Researcher: The target is an HTH luxR-type domain-containing protein from Epilithonimonas.

Target sequence: MIFVLKKIRYTEFKINEVMQDVVLSQDVLSVDSYEEIISLARDNSSEFLFRFKEYYPSFIDKLLEIEPKLKTSELTFCAYLKLNFSTKDIATYTFVTPKAVQNRKNRIRKKLSIDSNIDIYVWFNNIK

Starting nanobody sequence: EVQLVESGGGLVQAGGSLRLSCVASGIDISKDFIAWYRQPPGNERDWVATIYKERTSYADSVKGRFTVSRDNAKNTLYLQMNSLEPEDTATYYCWDLFYDIWGQGTLVTVSS

Predicted starting complex, target first:
């Protein structure tokens, strides 16, 4: 229980820190908007991807230039990676195993021609 | 509730033209990613054309013959199909990427 509570508080602190950096960099979410997006993602909401696109339009535009045939589930998964969700977080939010999430990372890497030497989170965060 | 409804399908002779419509409700098509797909009889759905913001894209098999456009005031997407060939026979669907919603489809039959 103590480790779970510390993990929850650490995660909450980390999220707040990221939101402040985004505002300062003018990459652009108010705290309320970022909290909305995170909530939609955690709830596996059908509104998540549309709202994500409203907040990260350049990211969406660049991905669709690279691969115009991305399916909804693939684009949603890319959005999770842009938000820096861990393999464990994605597995929790989407009710699958961490192994299934790792397999999806591998398939997305292949579909987007991401070099195996590049960290997948770094690659997605370099898309503006 | 997001809904897409296609219309304008029918029987046309080879070399003819048709214009399909996709009327959207519950979304603003000017802010969305909508694509046309088609499903030939006995086959899988194939991508045909996409419109997103100012960008349009087309499958090689329809380039130069098909044009996608939209009327934002009517919240309607169009597919203008010219120089139709029997291979264009299919049920045509519109699809929204962000909501993963399909219309019910409209049948196009191109006779030789």
């Amino acid at each position: 229980m103590i480790f779970v509570l510390k993990k929850i508080r650490y995660t909450e602190f980390k999220i707040n820190e990221v939101m402040q950096d985004v505002v300062l960099s003018q990459d652009v979410l108010s705290v309320d908007s970022y909290e909305e997006i995170i909530s939609l993602a955690r709830d596996n909401s059908s509104e998540f991807l549309f709202r994500f696109k409203e907040y990260y339009p350049s990211f969406i535009d660049k991905l669709l230039e690279i691969e115009p045939k991305l399916k909804t589930s693939e684009l949603t998964f890319c959005a999770y990676l842009k938000l820096n969700f861990s393999t464990k977080d994605i597995a929790t939010y989407t009710f699958v195993t961490p192994k299934a999430v790792q397999n999806r990372k591998n398939r997305i890497r292949k579909k987007l021609s991401i070099d195996s030497n590049i960290d997948i989170y770094v690659w997605f965060n370099n898309i503006k | 509730e997001v809904q897409l409804v296609e219309s304008g399908g029918g029987l046309v002779q080879a070399g003819g033209s048709l214009r399909l419509s996709c009327v959207a409700s519950g979304i603003d098509i000017s802010k969305d990613f909508i694509a046309w797909y088609r499903q030939p009889p006995g086959n899988e759905r194939d991508w045909v054309a996409t419109i997103y913001k100012e960008r349009t894209s087309y499958a090689d098999s329809v380039k130069g013959r098909f044009t996608v456009s939209r009327d934002n005031a009517k919240n309607t997407l169009y597919l203008q199909m010219n120089s139709l060939e029997p291979e264009d026979t299919a049920t045509y669907y519109c699809w929204d990427l962000f909501y993963d919603i399909w219309g019910q489809g409209t049948l196009v039959t191109v006779s030789s």

Modeller: Every structure and binding effect discussed here is a computational prediction, not a measurement.

Researcher: The first variant is Y99→F + D100→I, in the binder's CDR3 loop. Y99 hydrogen-bonds to target E47 and lies against E47 and F50, while D100 rests on target T72. Could these replacements weaken the interaction?

Modeller: Yes, they are predicted to weaken it greatly, so the starting design stays. No reliable bound arrangement emerges. Phenylalanine lacks the hydroxyl that bonds to target E47, which may matter, but the branched isoleucine could also be responsible.

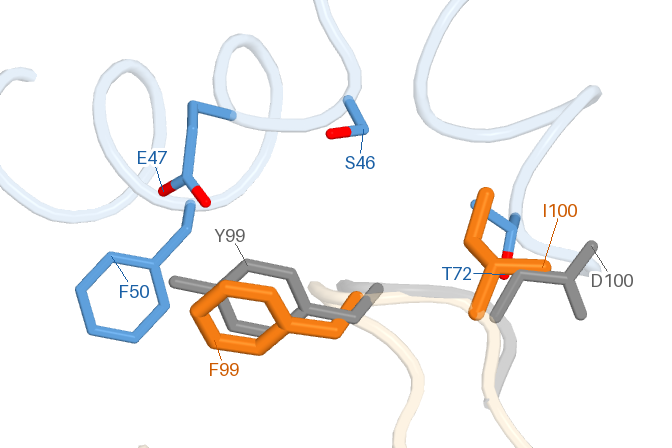
Y99→F + D100→I laid onto the starting pose near target E47, F50 and T72, with old side chains gray, new ones orange and target residues blue. Throughout, dashed lines are the polar contacts of just the one model drawn; a bond that most other predictions lack is treated as absent in the text.

Researcher: In D32→I + F98→Y, binder D32 in CDR1 only grazes target F50, whereas F98 in CDR3 nestles among target L49, F50, K53, I60 and L75. Does the pair strengthen or weaken the complex?

Modeller: It weakens the predicted complex severely, leaving the new contacts uncertain. Tyrosine would bring a hydroxyl into a mostly hydrophobic pocket, plausibly a costly burial, although its effect is not isolated.

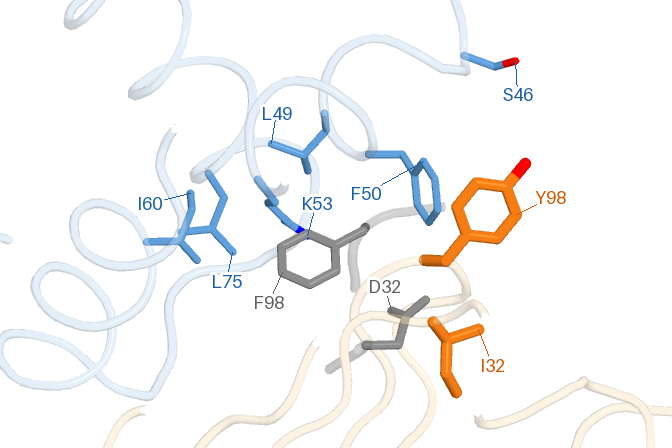
D32→I + F98→Y with target L49, F50, K53, I60 and L75.

Researcher: The binder's own K53, in CDR2, forms a salt bridge with target D61, and Y99 meets target E47 and F50. Does K53→G + Y99→L tend to improve or spoil binding?

Modeller: It tends to spoil it in the predictions. Glycine makes no lasting contact, and leucine keeps target F50 but loses E47. Binder I27 gains contact with F50, apparently too little to make up for the lost salt bridge and hydrogen bond.

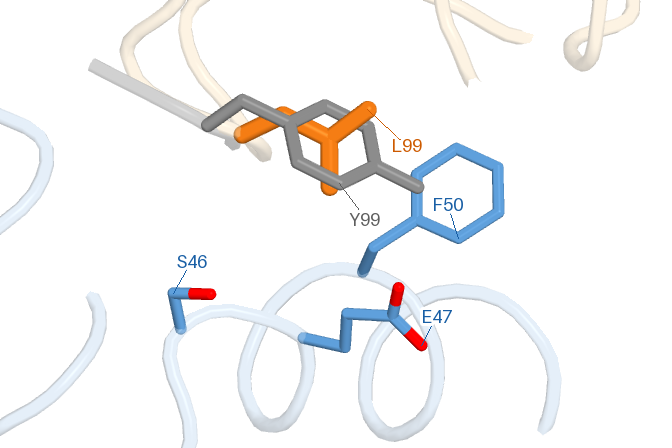
Y99→L beside target S46, E47 and F50.

Researcher: F98→Y + Y99→H changes the binder ring in the hydrophobic pocket and its neighbour on target E47 and F50. Does affinity improve?

Modeller: No, predicted affinity drops sharply, and the binder cannot be placed with confidence. Both positions stay aromatic but become more polar, which suggests that a ring alone is not enough for at least one of them.

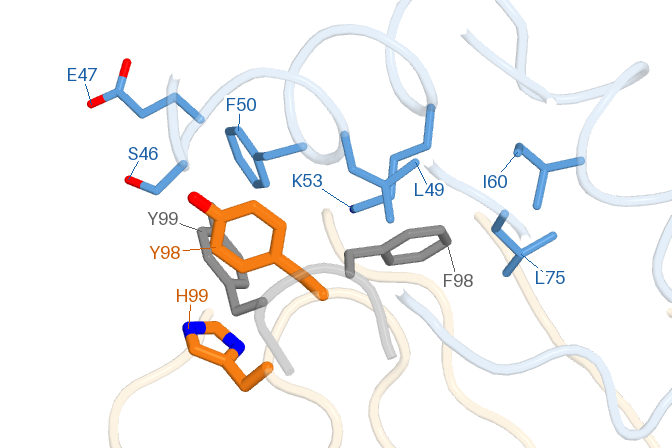
F98→Y + Y99→H among target E47, L49, F50, I60 and L75.

Researcher: K53→N + D100→S replaces the binder's bridge to target D61 and its contact with target T72. Could that weaken the interaction?

Modeller: Yes, the computed interaction is far weaker, with no dependable pose. Asparagine is neutral and shorter than lysine, so losing the salt bridge is a reasonable explanation. Serine's share is unknown.

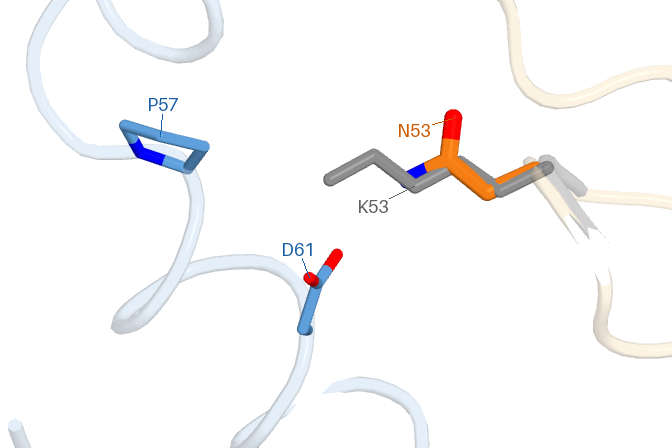
K53→N laid onto the starting pose near target P57 and D61.

Researcher: Take D32→S + L97→N. Binder D32 skims target F50. L97, in CDR3, fits against target L64, K71, T72 and L75, with a backbone hydrogen bond to T72. Is the complex strengthened or weakened?

Modeller: It is predicted to be much weaker, and its geometry is unresolved. Asparagine is close to leucine in size, but its polar amide probably suits the target's leucines poorly. The serine may contribute too.

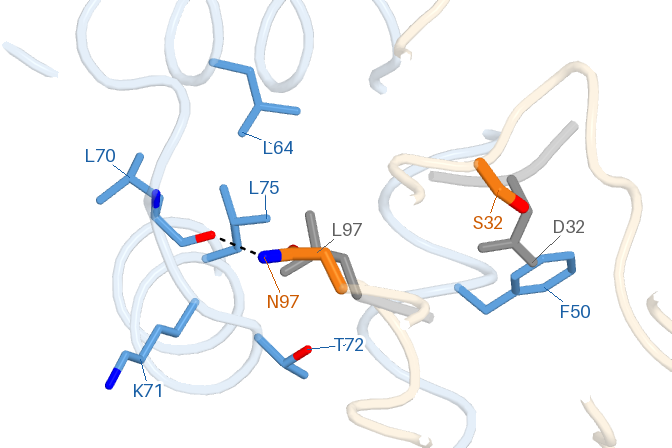
D32→S + L97→N with target F50, L64, K71, T72 and L75.

Researcher: Binder K31, in CDR1, makes a backbone hydrogen bond to target K53, which also lines the pocket around binder F98. Does K31→N + F98→L tend to help or harm binding?

Modeller: It harms predicted binding badly, and no trustworthy contacts emerge. A backbone bond need not depend on the side chain, so I suspect that leucine underfills the pocket or that the lysine's charge is missed.

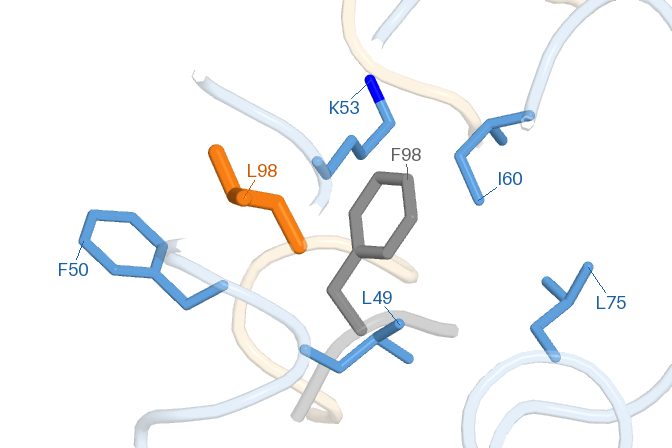
F98→L among target L49, F50, K53, I60 and L75.

Researcher: W95→Y + L97→F lies within CDR3. W95 brushes target L70, K71 and T72, and L97 sits against target L64 and L75. Tell me whether this improves affinity.

Modeller: No, expected affinity falls steeply, without a convincing bound position. Phenylalanine is hydrophobic but may be too bulky for the leucine's place, and removing tryptophan could disturb the base of the loop.

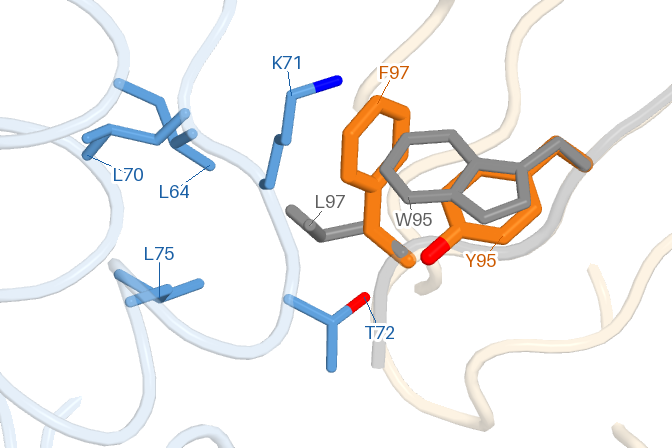
W95→Y + L97→F laid onto the starting pose near target L64, L70, K71, T72 and L75.

Researcher: Binder Y52, in CDR2, hydrogen-bonds to target D61 and leans on D61 and L64, while F98 occupies the pocket. Could Y52→H + F98→V weaken the interaction?

Modeller: Yes, by a wide margin in the predictions, and the binder's placement becomes uncertain. Both side chains shrink, so histidine may fall short of target D61 and valine may leave much of the pocket empty.

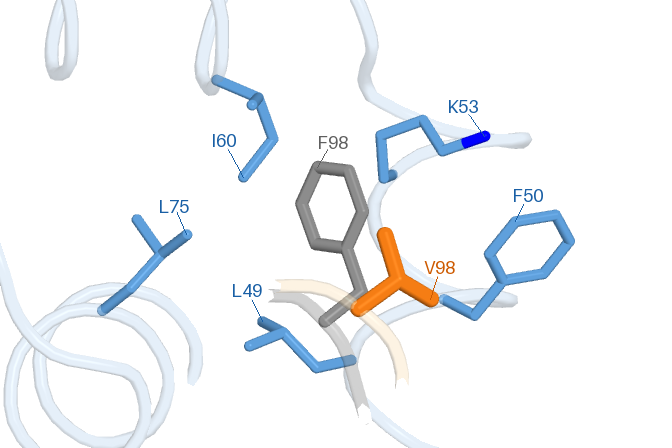
F98→V laid onto the starting pose among target L49, F50, K53, I60 and L75.

Researcher: With F33→T + Y99→H, the binder changes a CDR1 ring touching target L64 and the tyrosine on target E47 and F50. Does that strengthen or weaken the complex?

Modeller: It greatly weakens the modelled complex, and I cannot assign new contacts. Threonine offers target L64 less hydrophobic surface, while histidine may not reproduce tyrosine's reach. Either could explain the loss.

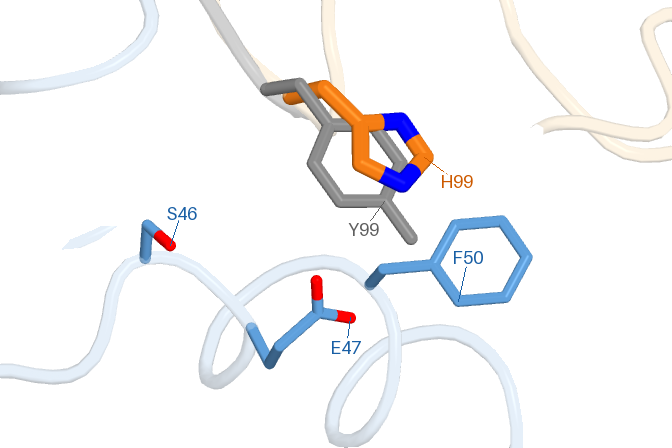
Y99→H laid onto the starting pose beside target S46, E47 and F50.

Researcher: F98→P + Y99→D replaces both CDR3 rings that contact target F50. Does it tend to improve or spoil binding?

Modeller: It is expected to spoil it severely, with no settled pose. Proline constrains the backbone and cannot fill the pocket as phenylalanine does, and aspartate would probably be repelled by target E47.

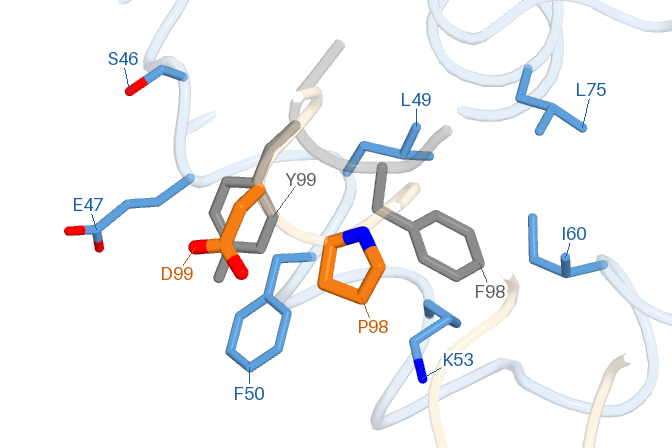
F98→P + Y99→D with target E47, L49, F50, I60 and L75.

Researcher: F98→I + Y99→F puts hydrophobic residues at those same binder positions, in the pocket and beside target E47. Does affinity improve?

Modeller: No, computed affinity is far lower, and the contacts cannot be read reliably. Hydrophobicity alone seems insufficient. The flat ring of F98, the hydroxyl of Y99, or both may be needed.

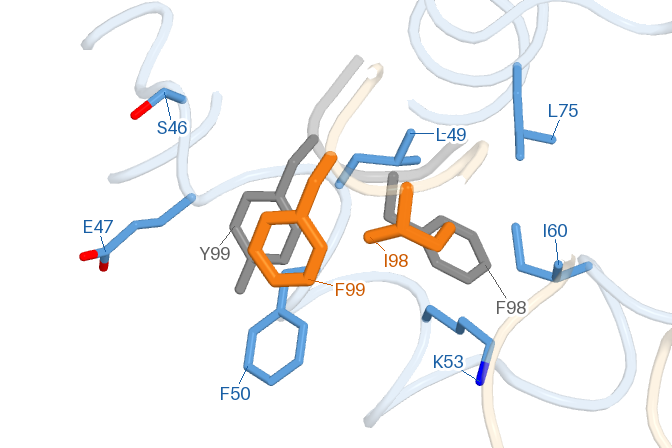
F98→I + Y99→F with target E47, L49, F50, I60 and L75.

Researcher: Binder R55, in CDR2, forms a salt bridge with target E65, and Y99 bonds to target E47. Could R55→S + Y99→D weaken the interaction?

Modeller: Yes, a large loss is predicted, with no clear docking position. The pair removes a positive charge and adds a negative one, each opposite a target glutamate, which is probably unfavorable.

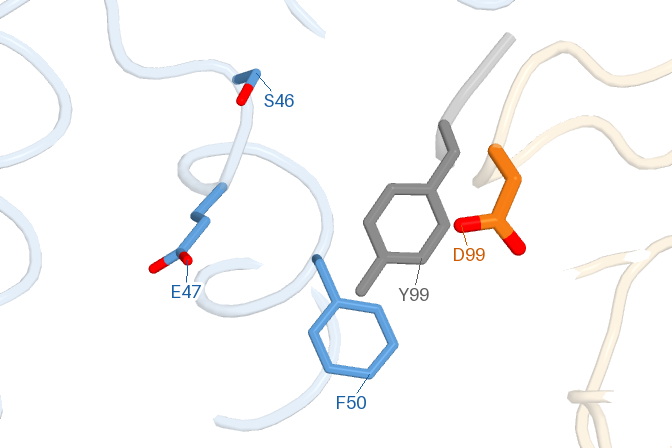
Y99→D beside target S46, E47 and F50.

Researcher: Y52→I + Y99→R exchanges the binder tyrosines that hydrogen-bond to target D61 and E47, respectively. Does the complex become stronger or weaker?

Modeller: Much weaker, as modelled. Arginine could in principle pair with target E47, but no credible pose supports that. Each tyrosine offers a packing surface and a hydroxyl together, a combination these replacements may fail to match.

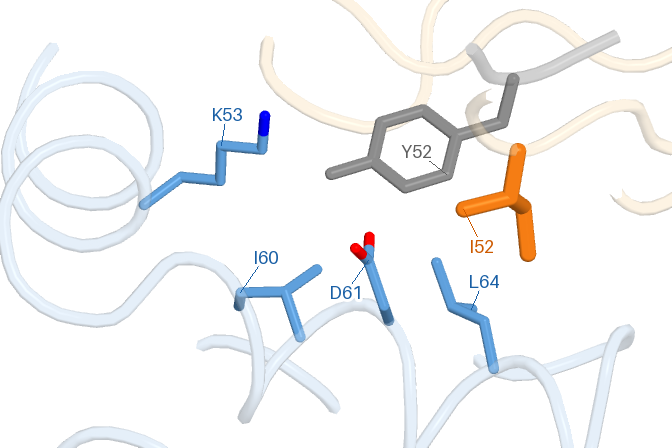
Y52→I near target K53, I60, D61 and L64.

Researcher: Y52→S + R55→M alters only CDR2, where Y52 contacts target D61 and L64 and R55 pairs with target E65. Does it tend to improve or spoil binding?

Modeller: It spoils predicted binding heavily and leaves the arrangement in doubt. Serine is short and methionine uncharged, so both polar links are probably lost. An intact CDR3 apparently cannot compensate.

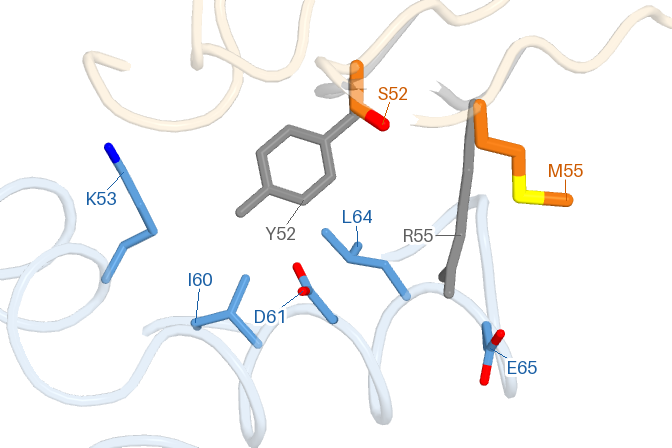
Y52→S + R55→M laid onto the starting pose near target D61, L64 and E65.

Researcher: K53→Y + Y99→P replaces the binder lysine paired with target D61 and the tyrosine on target E47 and F50. Does this raise affinity?

Modeller: No, predicted affinity drops a long way, with no well-defined pose. Tyrosine cannot form the salt bridge, and proline may distort CDR3. The starting nanobody remains the best design so far.

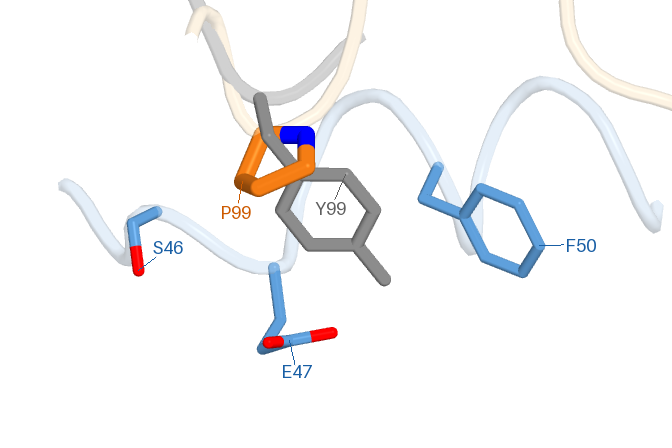
Y99→P laid onto the starting pose beside target S46, E47 and F50.

Researcher: D32→L + D100→A replaces the binder aspartates that graze target F50 and rest on target T72. Could it weaken the interaction?

Modeller: Unlikely; it is predicted to strengthen it, and this becomes the best design so far. L32 settles against target F50, and A100 keeps the T72 contact. Binder I27 and K31 also reach F50, and K31 gains a salt bridge to target E54. Some packing is lost: binder framework residue W47 on target K69, binder K53 on D61, and binder R55 on E65.

Leucine plausibly suits the ring of F50 better than a carboxylate does, and shedding negative charge may help near an acidic surface. Neither replacement can be credited alone. The earlier losses involving these positions may have come from the accompanying replacements.

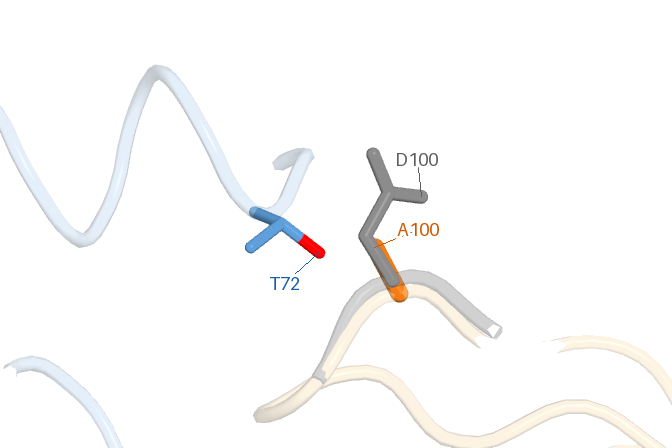
D100→A beside target T72.

Researcher: On that new background comes F33→W + F98→W. Binder F33 touches target L64, and F98 now contacts target L49, F50, K53 and I60. Does the pair strengthen or weaken the complex?

Modeller: It weakens the computed complex drastically and is not kept. No reliable placement emerges. Tryptophan's larger ring system may crowd either site.

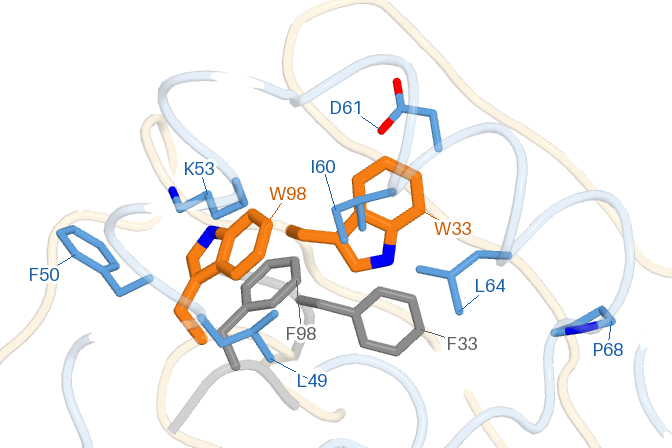
F33→W + F98→W with target L49, F50, K53, I60 and L64.

Researcher: In the best design so far, binder K31 touches target F50, makes a backbone hydrogen bond to target K53 and pairs with target E54. Binder A100 rests on target T72. Does K31→R + A100→N tend to improve or spoil binding?

Modeller: It tends to improve predicted binding, and both replacements are carried forward. R31 and N100 keep the same partners, so the contacts do not explain the gain. Arginine's broader charged group might engage E54 more favorably, or asparagine might suit the polar T72, but their effects are not separated.

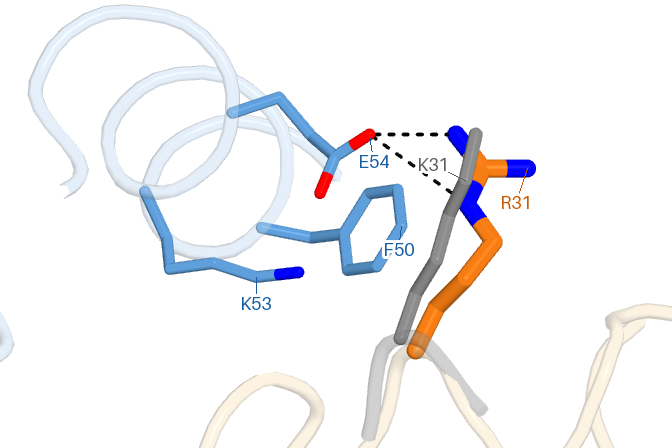
K31→R near target F50, K53 and E54.

Researcher: Which design is best overall?

Modeller: The one carrying K31→R + D32→L + D100→N relative to the start. Its predicted binding is far better than the starting nanobody's, with moderate confidence in the modelled interface.

Final sequence: EVQLVESGGGLVQAGGSLRLSCVASGIDISRLFIAWYRQPPGNERDWVATIYKERTSYADSVKGRFTVSRDNAKNTLYLQMNSLEPEDTATYYCWDLFYNIWGQGTLVTVSS

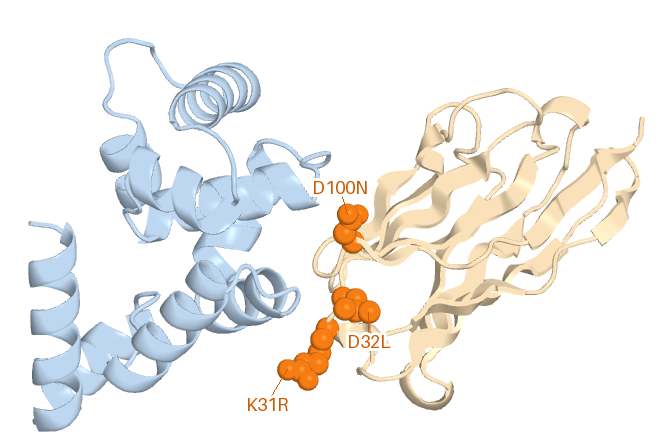
The whole final complex, with the target pale blue, the binder pale orange and side chains that differ from the start as orange spheres.

Researcher: What does this target want from a binder?

Modeller: The predictions favor a hydrophobic centre bordered by partners for the target's acidic residues. In CDR3, that means leucine at 97 against target L64 and L75, phenylalanine at 98 in the pocket by target L49, F50 and I60, and tyrosine at 99 to cover target F50 and bond to E47. At binder position 100, beside target T72, neutral alanine and asparagine each appear in an improved variant.

In CDR1, they favor gathering I27, L32 and R31 around target F50, with the positive charge at 31 facing target E54, and keeping F33 on target L64. In CDR2, Y52 and K53 give target D61 a hydrogen bond and a salt bridge.

They disfavor variants that resize or add polarity to binder positions 97 and 98, replace the tyrosine at 52 or 99, or remove the positive charges at 53 or 55. Because every variant changes two residues, these preferences for individual positions remain inferences.